# Nanobody variants against a Pseudomonas PAAR repeat-containing protein

A phenylalanine set between two isoleucines on a strand marks this site on the target, a PAAR repeat-containing protein from Pseudomonas. The binder is a 122-residue nanobody. All structures and changes in binding are computed, not measured.

Target sequence: MNATHFSPYTNEMTPDLLNQLNKSPFTEQQLSNFNERALQLVKDQQAYCNAHPPIAIYRIAAEGSQTRNGGVIKKSASGLEFRLADGSQVRAAHKGDYVEYADGTQAPIVTGSGEDNGHLALVGSYLSNGDQIINTPQDSSIFIERQGVPLAEDFLPSMK

Starting binder sequence: EVQLLESGGGLVQPGGSLRLSCAASGFLFSSFLMSWVRQAPGKGPEWVSGISMSGGTTYYADSVKGRFTISRDNSKNTLYLQMNSLRAEDTAVYYCAKHPESGGLYVRGDYRGQGTLVTVSS

Predicted complex (target, then binder):
Amino acid sequence: MNATHFSPYTNEMTPDLLNQLNKSPFTEQQLSNFNERALQLVKDQQAYCNAHPPIAIYRIAAEGSQTRNGGVIKKSASGLEFRLADGSQVRAAHKGDYVEYADGTQAPIVTGSGEDNGHLALVGSYLSNGDQIINTPQDSSIFIERQGVPLAEDFLPSMK
Amino acid sequence: EVQLLESGGGLVQPGGSLRLSCAASGFLFSSFLMSWVRQAPGKGPEWVSGISMSGGTTYYADSVKGRFTISRDNSKNTLYLQMNSLRAEDTAVYYCAKHPESGGLYVRGDYRGQGTLVTVSS
């Protein structure tokens, strides 16, 4: 097995990521040119973020994601595709996709983002055999759990 | 990576109509509030219109209300702007835009596409 991780991104919330999640996506110069309705939408989003700081993240798993017990997501039929820094592309994984082990056995992913969020597999999703996805190769798409804003009941539900 | 590809711009006479499209990829399109922003030559960006994730609620700048209609087709990952009764002051590069966070999902990357030029001139 290659010792180099192809999937370096985990659910760790680093200080740099936290800072990025709390910043406005618009510069002050851009904001000064927005009309009143656009400014109100930006203000409402900022007020929401200020009232509900991030407390956890859950990254979208994809082809190349690994599990705790050495499984790998080999391929998915998902329509959502990520371009990686090396120029290659991987597809997001879904609940029901299979993880493959070195001995050729497979287990399906059984938890994910839930029905309203496209049934995506996540870092932290469980497999039918109790294994768990631990990383992902993509850095662009993250679900955020915010203080005071509960996730849906079917978002990474408990096993049992 | 996020890609937003605008099309449908062109040259049109005052009073004419155009329909802009924005093909989205690299993110879960149906989970984001989307908008159109325009930038006239030598001016800053102006927000034009916005639409909720489901398409059930639409928002318009006063300058375009009654003339422009925003819509989306989540099954095709496409955002639209129908522009009617066009005026010279509507001349601009039009961009579709995604807010980086919506419905608990954050997607980093470009928040607007390359734009499509609309020129309203006799």
């Amino acid at each position: 097995m290659n010792a180099t991780h192809f999937s370096p991104y985990t659910n760790e919330m680093t200080p740099d990521l936290l800072n990025q999640l709390n910043k406005s996506p618009f510069t002050e110069q851009q904001l000064s040119n927005f009309n009143e309705r656009a400014l109100q939408l930006v203000k409402d989003q900022q007020a929401y973020c200020n009232a509900h700081p991030p407390i956890a993240i859950y990254r979208i798993a994809a082809e190349g994601s690994q599990t705790r017990n050495g499984g790998v997501i080999k391929k998915s039929a998902s329509g959502l595709e990520f371009r990686l820094a090396d120029g290659s592309q991987v597809r997001a994984a879904h609940k029901g996709d299979y993880v493959e082990y070195a001995d050729g056995t497979q287990a399906p992913i059984v938890t994910g983002s839930g029905e309203d969020n496209g049934h995506l597999a996540l870092v932290g999703s469980y497999l039918s055999n109790g294994d768990q996805i631990i990383n992902t190769p993509q850095d662009s798409s993250i679900f955020i759990e915010r203080q005071g804003v509960p996730l849906a009941e079917d978002f990474l539900p408990s096993m049992k | 990576e996020v890609q937003l590809l605008e099309s449908g711009g062109g040259l049109v006479q005052p009073g004419g109509s155009l329909r802009l499209s924005c093909a989205a990829s690299g993110f879960l399109f149906s989970s984001f509030l989307m908008s159109w922003v325009r930038q006239a030559p030598g001016k800053g960006p102006e927000w034009v219109s916005g639409i909720s994730m489901s398409g059930g609620t639409t928002y318009y700048a006063d300058s375009v209300k009654g003339r422009f209609t925003i819509s989306r087709d989540n099954s095709k990952n496409t955002l639209y702007l129908q522009m009617n009764s066009l005026r010279a002051e509507d001349t601009a590069v039009y961009y579709c835009a995604k807010h980086p966070e919506s419905g608990g999902l954050y997607v980093r990357g470009d928040y607007r596409g390359q734009g499509t030029l609309v020129t309203v001139s006799s």

Numbering is sequential along each chain and follows no antibody scheme. Each variant edits the running best, initially the starting binder, and is compared with it.

Variant 1. The CDR3 edit p.Tyr111Trp is predicted to help binding greatly. The starting binder cannot be placed reliably on the target, whereas this variant can, although its Trp111 only grazes target Gln30. So light a contact does not explain the gain. The edit is carried forward.

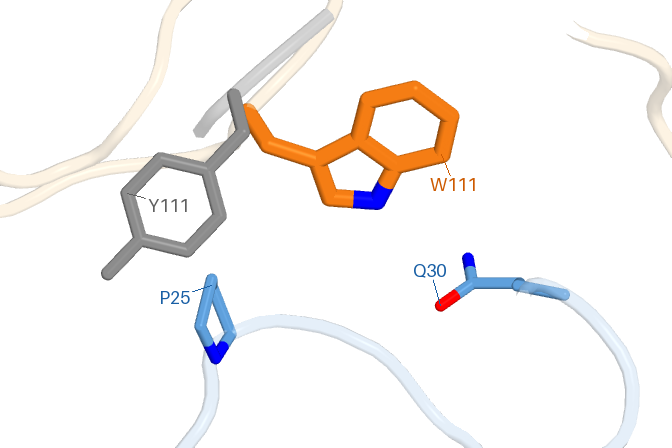
The p.Tyr111Trp edit, with the old side chain gray, the new one orange, and target Pro25 and Gln30 blue. In every panel, a dashed line is a polar contact in that particular model; a bond that most other predictions lack is treated as absent in the text.

Variant 2. The p.Gly104Asp form is expected to grip the target far less tightly. In CDR3, Gly104 makes a backbone-to-backbone hydrogen bond with target Ile144; with aspartate, no dependable binding mode emerges. The loop may need a conformation that glycine adopts more easily. Gly104 stays.

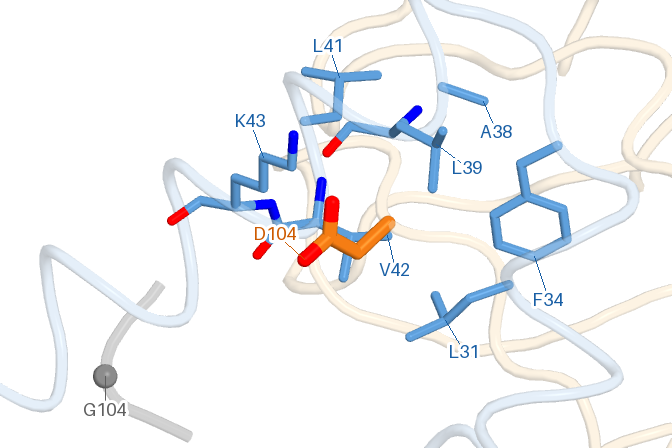
The p.Gly104Asp variant laid onto the earlier design's pose, with target residues including Phe34, Leu41 and Val42.

Variant 3. Following p.Ser31Asn in CDR1, the modelled complex is more stable. Serine merely brushes target Asp116 and Asn117, while the longer asparagine hydrogen-bonds to Asn117, and binder Leu28 gains packing against target Gly118. The amide's reach probably helps seat CDR1 on this target loop. This becomes the running best.

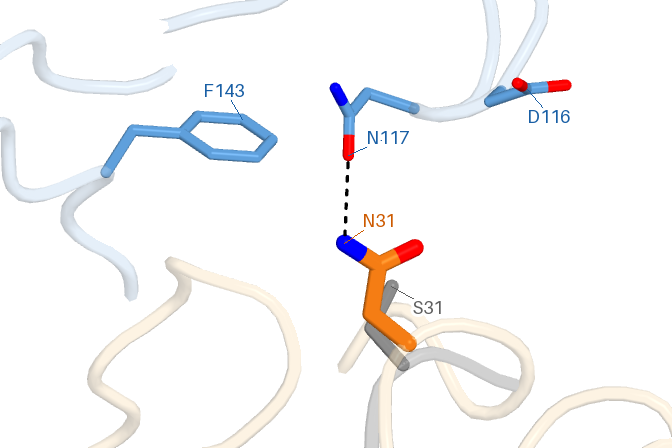
The p.Ser31Asn edit with target Asp116, Asn117 and Phe143.

Variant 4. Put simply, p.Tyr106Val is predicted to make the binder stick far less tightly. Valine keeps this CDR3 position's backbone hydrogen bond with target Ile142 and its contact with Ile144, but appears too short to reach Leu21. Binder Leu28, His99 and Glu101 also lose packing contacts. Tyr106 is retained.

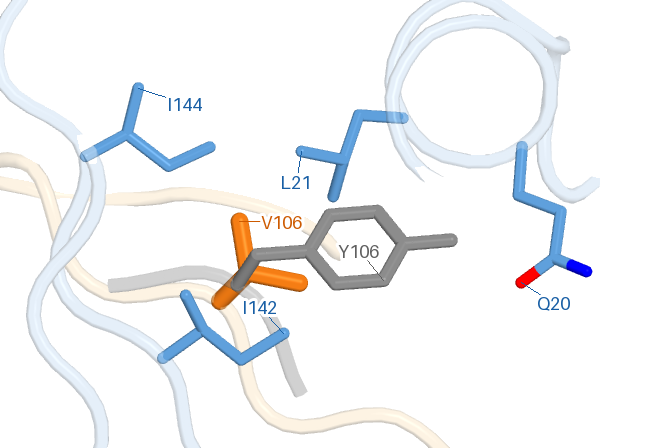
The p.Tyr106Val edit with target Gln20, Leu21, Ile142 and Ile144.

Variant 5. With p.Gly104Trp, computed affinity worsens sharply. Glycine's backbone pairing with target Ile144 gives way to an uncertain placement of the whole binder. Since acidic and aromatic replacements fare alike, having a side chain at all may be the difficulty. The edit is dropped.

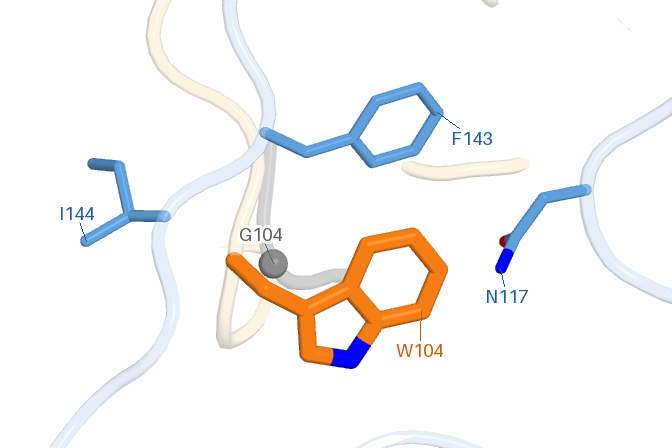
The p.Gly104Trp edit with target Asn117, Phe143 and Ile144.

Variant 6. The CDR1 edit p.Gly26Asn seems, in the model, to hurt binding. Glycine lies lightly against target Leu80, Glu81, Phe82, Ser140 and Ser141. Asparagine grazes only Leu80 and Glu81, and binder Glu1 stops packing against target Arg83, suggesting that added bulk prevents a close approach. Gly26 stays.

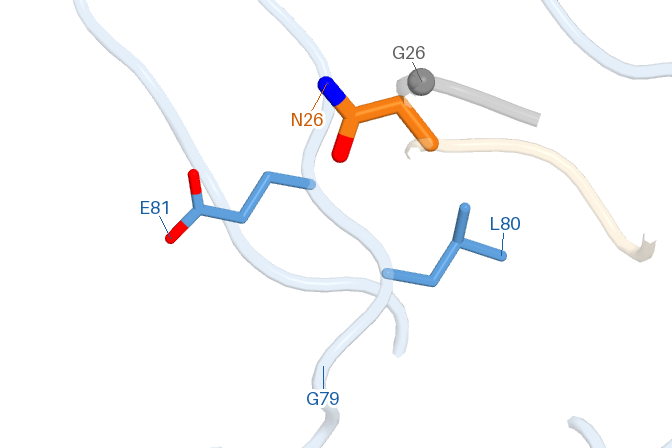
The p.Gly26Asn edit with target Gly79, Leu80 and Glu81.

Variant 7. The p.Tyr106Phe form is predicted to grip the target about as tightly. Like tyrosine, phenylalanine rests against target Leu21 and Ile144 and pairs its backbone with Ile142. The ring therefore seems to matter more than the hydroxyl. The running best is unchanged.

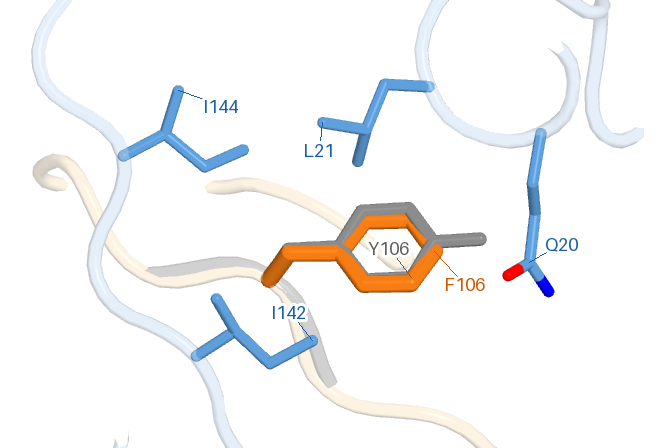
The p.Tyr106Phe edit with target Gln20, Leu21, Ile142 and Ile144.

Variant 8. Following p.Trp111Val, the computed complex is much less stable. In the running best, Trp111 lies against target Phe26. Valine makes no lasting contact, and binder Leu28 and His99 lose their packing with target Gly118 and Pro25, respectively. Hydrophobicity without reach appears insufficient, and Trp111 is kept.

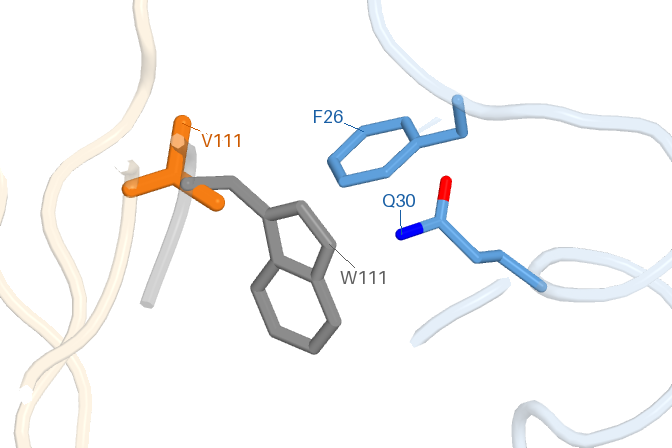
The p.Trp111Val edit with target Phe26 and Gln30.

Variant 9. The CDR3 edit p.Arg108Ser is expected to make the binder stick less tightly. Although near the like-charged target Arg59, arginine forms a salt bridge with target Asp139, hydrogen-bonds to that residue's backbone and to Gln20, and packs against Asp139 and Ser140. Serine preserves only the backbone pairing with Ser140. Binder Leu28 loses its packing with target Gly118, while a new hydrogen bond from binder Tyr106 to target Gln20 may partly compensate. Arg108 stays.

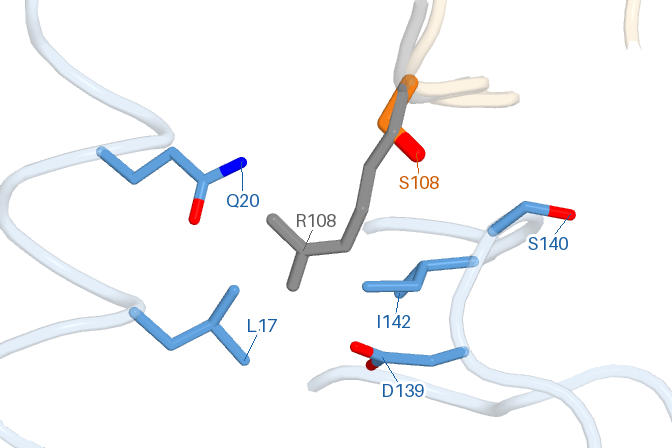
The p.Arg108Ser edit with target residues including Gln20, Asp139 and Ser140.

Variant 10. With p.Val107Leu in CDR3, predicted affinity falls steeply. Valine sits against target Ser141, whereas the leucine variant has no reliable placement. Compact, beta-branched valine may better suit this stretch, where both its neighbours pair with the target backbone. The edit is discarded.

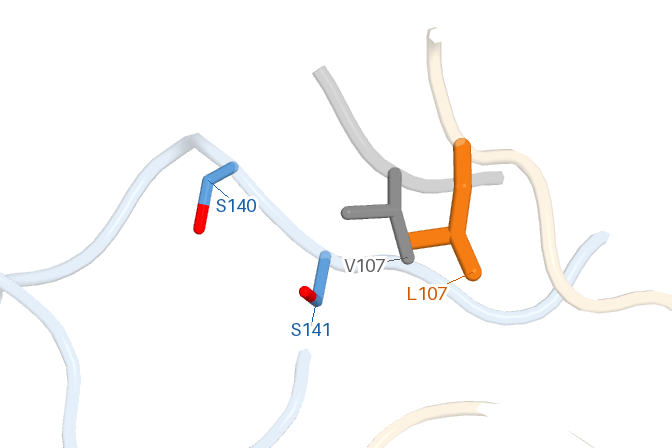
The p.Val107Leu edit with target Ser140 and Ser141.

Variant 11. The CDR1 edit p.Leu28Ser is predicted to hurt binding severely. Leucine covers target Asn117 and Gly118, but the small, polar serine holds no steady contact. Binder His99 and Arg108 also lose packing, so leucine may brace the wider interface. Leu28 is retained.

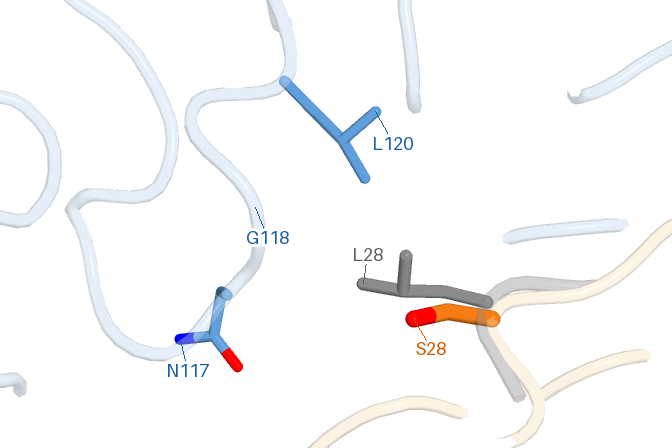
The p.Leu28Ser edit with target Asn117, Gly118 and Leu120.

Variant 12. The p.His99Phe form is expected to grip the target more tightly. At this CDR3 position, histidine contacts target Pro25 and Gln45, while phenylalanine nestles against Phe26, Leu41, Val42 and Gln45. Binder Glu101 also gains a backbone hydrogen bond to target Gln45. The nonpolar ring probably suits this largely hydrophobic patch better. The edit is carried forward.

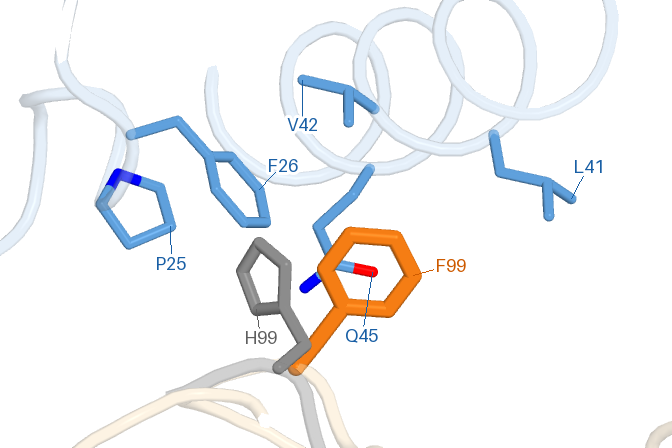
The p.His99Phe edit with target Pro25, Phe26, Leu41, Val42 and Gln45.

Variant 13. Following p.Arg108Leu, the modelled complex is far less stable. Leucine touches target Gln20, Asp139 and Ser140 and keeps the backbone pairing, but arginine's salt bridge and side-chain hydrogen bonds disappear. Binder Glu1, Leu28 and Glu101 lose interactions too. Covering polar groups without bonding to them may be especially costly. Arg108 stays.

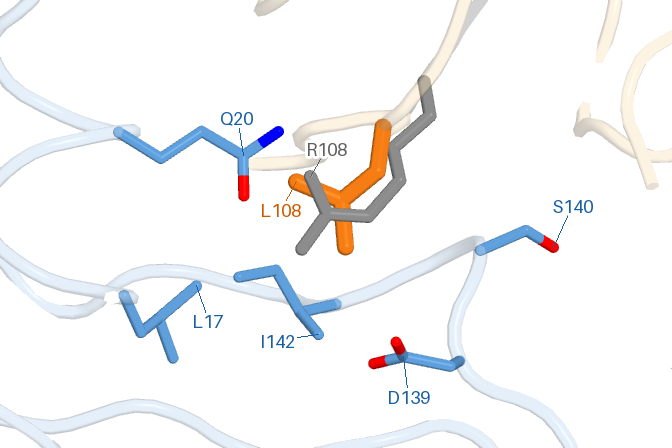
The p.Arg108Leu edit with target residues including Gln20, Asp139 and Ser140.

Variant 14. The reversion p.Trp111Tyr is predicted to make the binder stick less tightly. Tryptophan now packs against target Phe26 and Phe34, whereas tyrosine meets Pro25 instead. The larger indole seems better able to span the aromatic pair. Trp111 is kept.

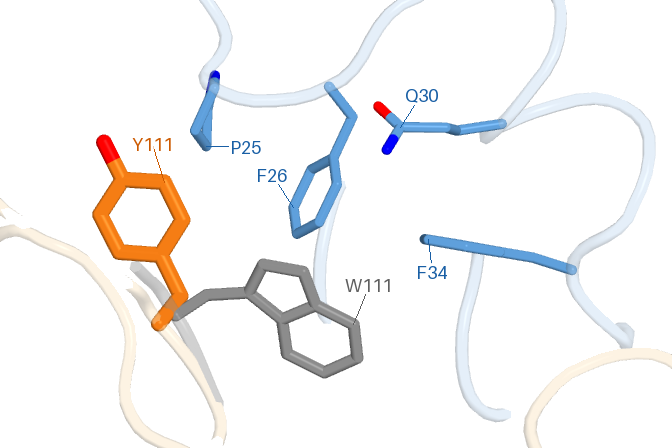
The p.Trp111Tyr edit with target Pro25, Phe26, Gln30 and Phe34.

Variant 15. With p.Tyr106Ala, computed affinity worsens greatly. Alanine lacks the ring that lies against target Leu21 and Ile144, and the binder's placement becomes uncertain. Together with the valine and phenylalanine variants, this suggests a need for a large hydrophobic side chain. Tyr106 stays.

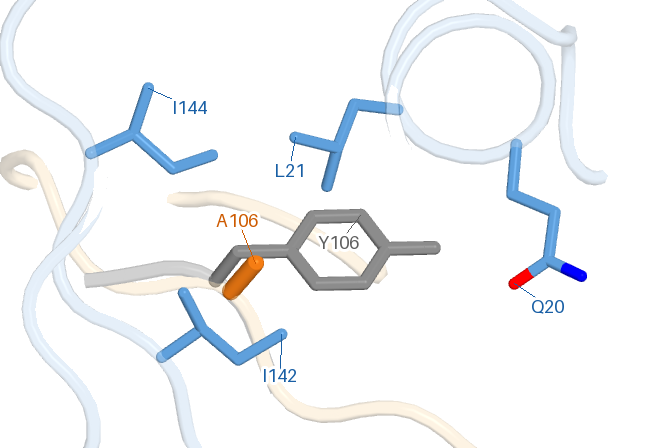
The p.Tyr106Ala edit with target Gln20, Leu21, Ile142 and Ile144.

The best design overall is variant 12, which combines p.Ser31Asn, p.His99Phe and p.Tyr111Trp. It is predicted to bind far better than the starting binder, with a confidently modelled interface.

Final binder sequence: EVQLLESGGGLVQPGGSLRLSCAASGFLFSNFLMSWVRQAPGKGPEWVSGISMSGGTTYYADSVKGRFTISRDNSKNTLYLQMNSLRAEDTAVYYCAKFPESGGLYVRGDWRGQGTLVTVSS

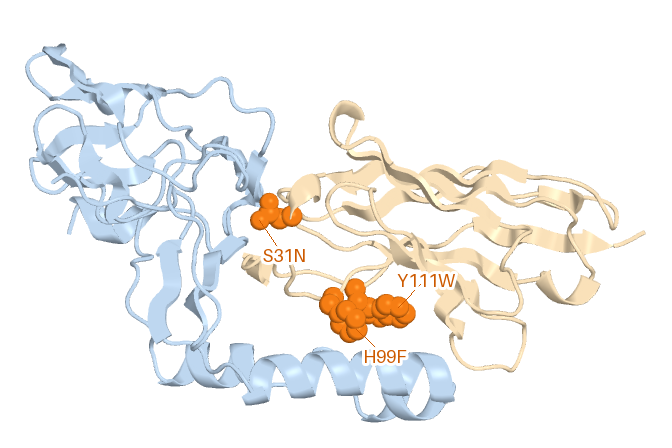
The whole final complex, with the target pale blue, the binder pale orange, and side chains that differ from the start as orange spheres.

The predictions favor a binder whose CDR3 runs along the target backbone, with binder Gly104, Tyr106 and Arg108 pairing with target Ile144, Ile142 and Ser140, respectively. Along this stretch they prefer glycine at 104, tyrosine or phenylalanine at 106, valine at 107, and arginine at 108 to meet target Asp139. Binder Phe99 and Trp111 supply rings for the target's hydrophobic patch of Phe26, Phe34, Leu41 and Val42. In CDR1, a nonpolar Leu28 and a hydrogen-bonding Asn31 engage the target loop around Asn117. Framework Glu1, Pro45 and Trp47 also contact the target, but no variant alters them. The predictions disfavor adding side chains at binder positions 26 and 104, shrinking those at 28 and 111, removing the ring at 106, placing leucine at 107, or giving up the arginine at 108.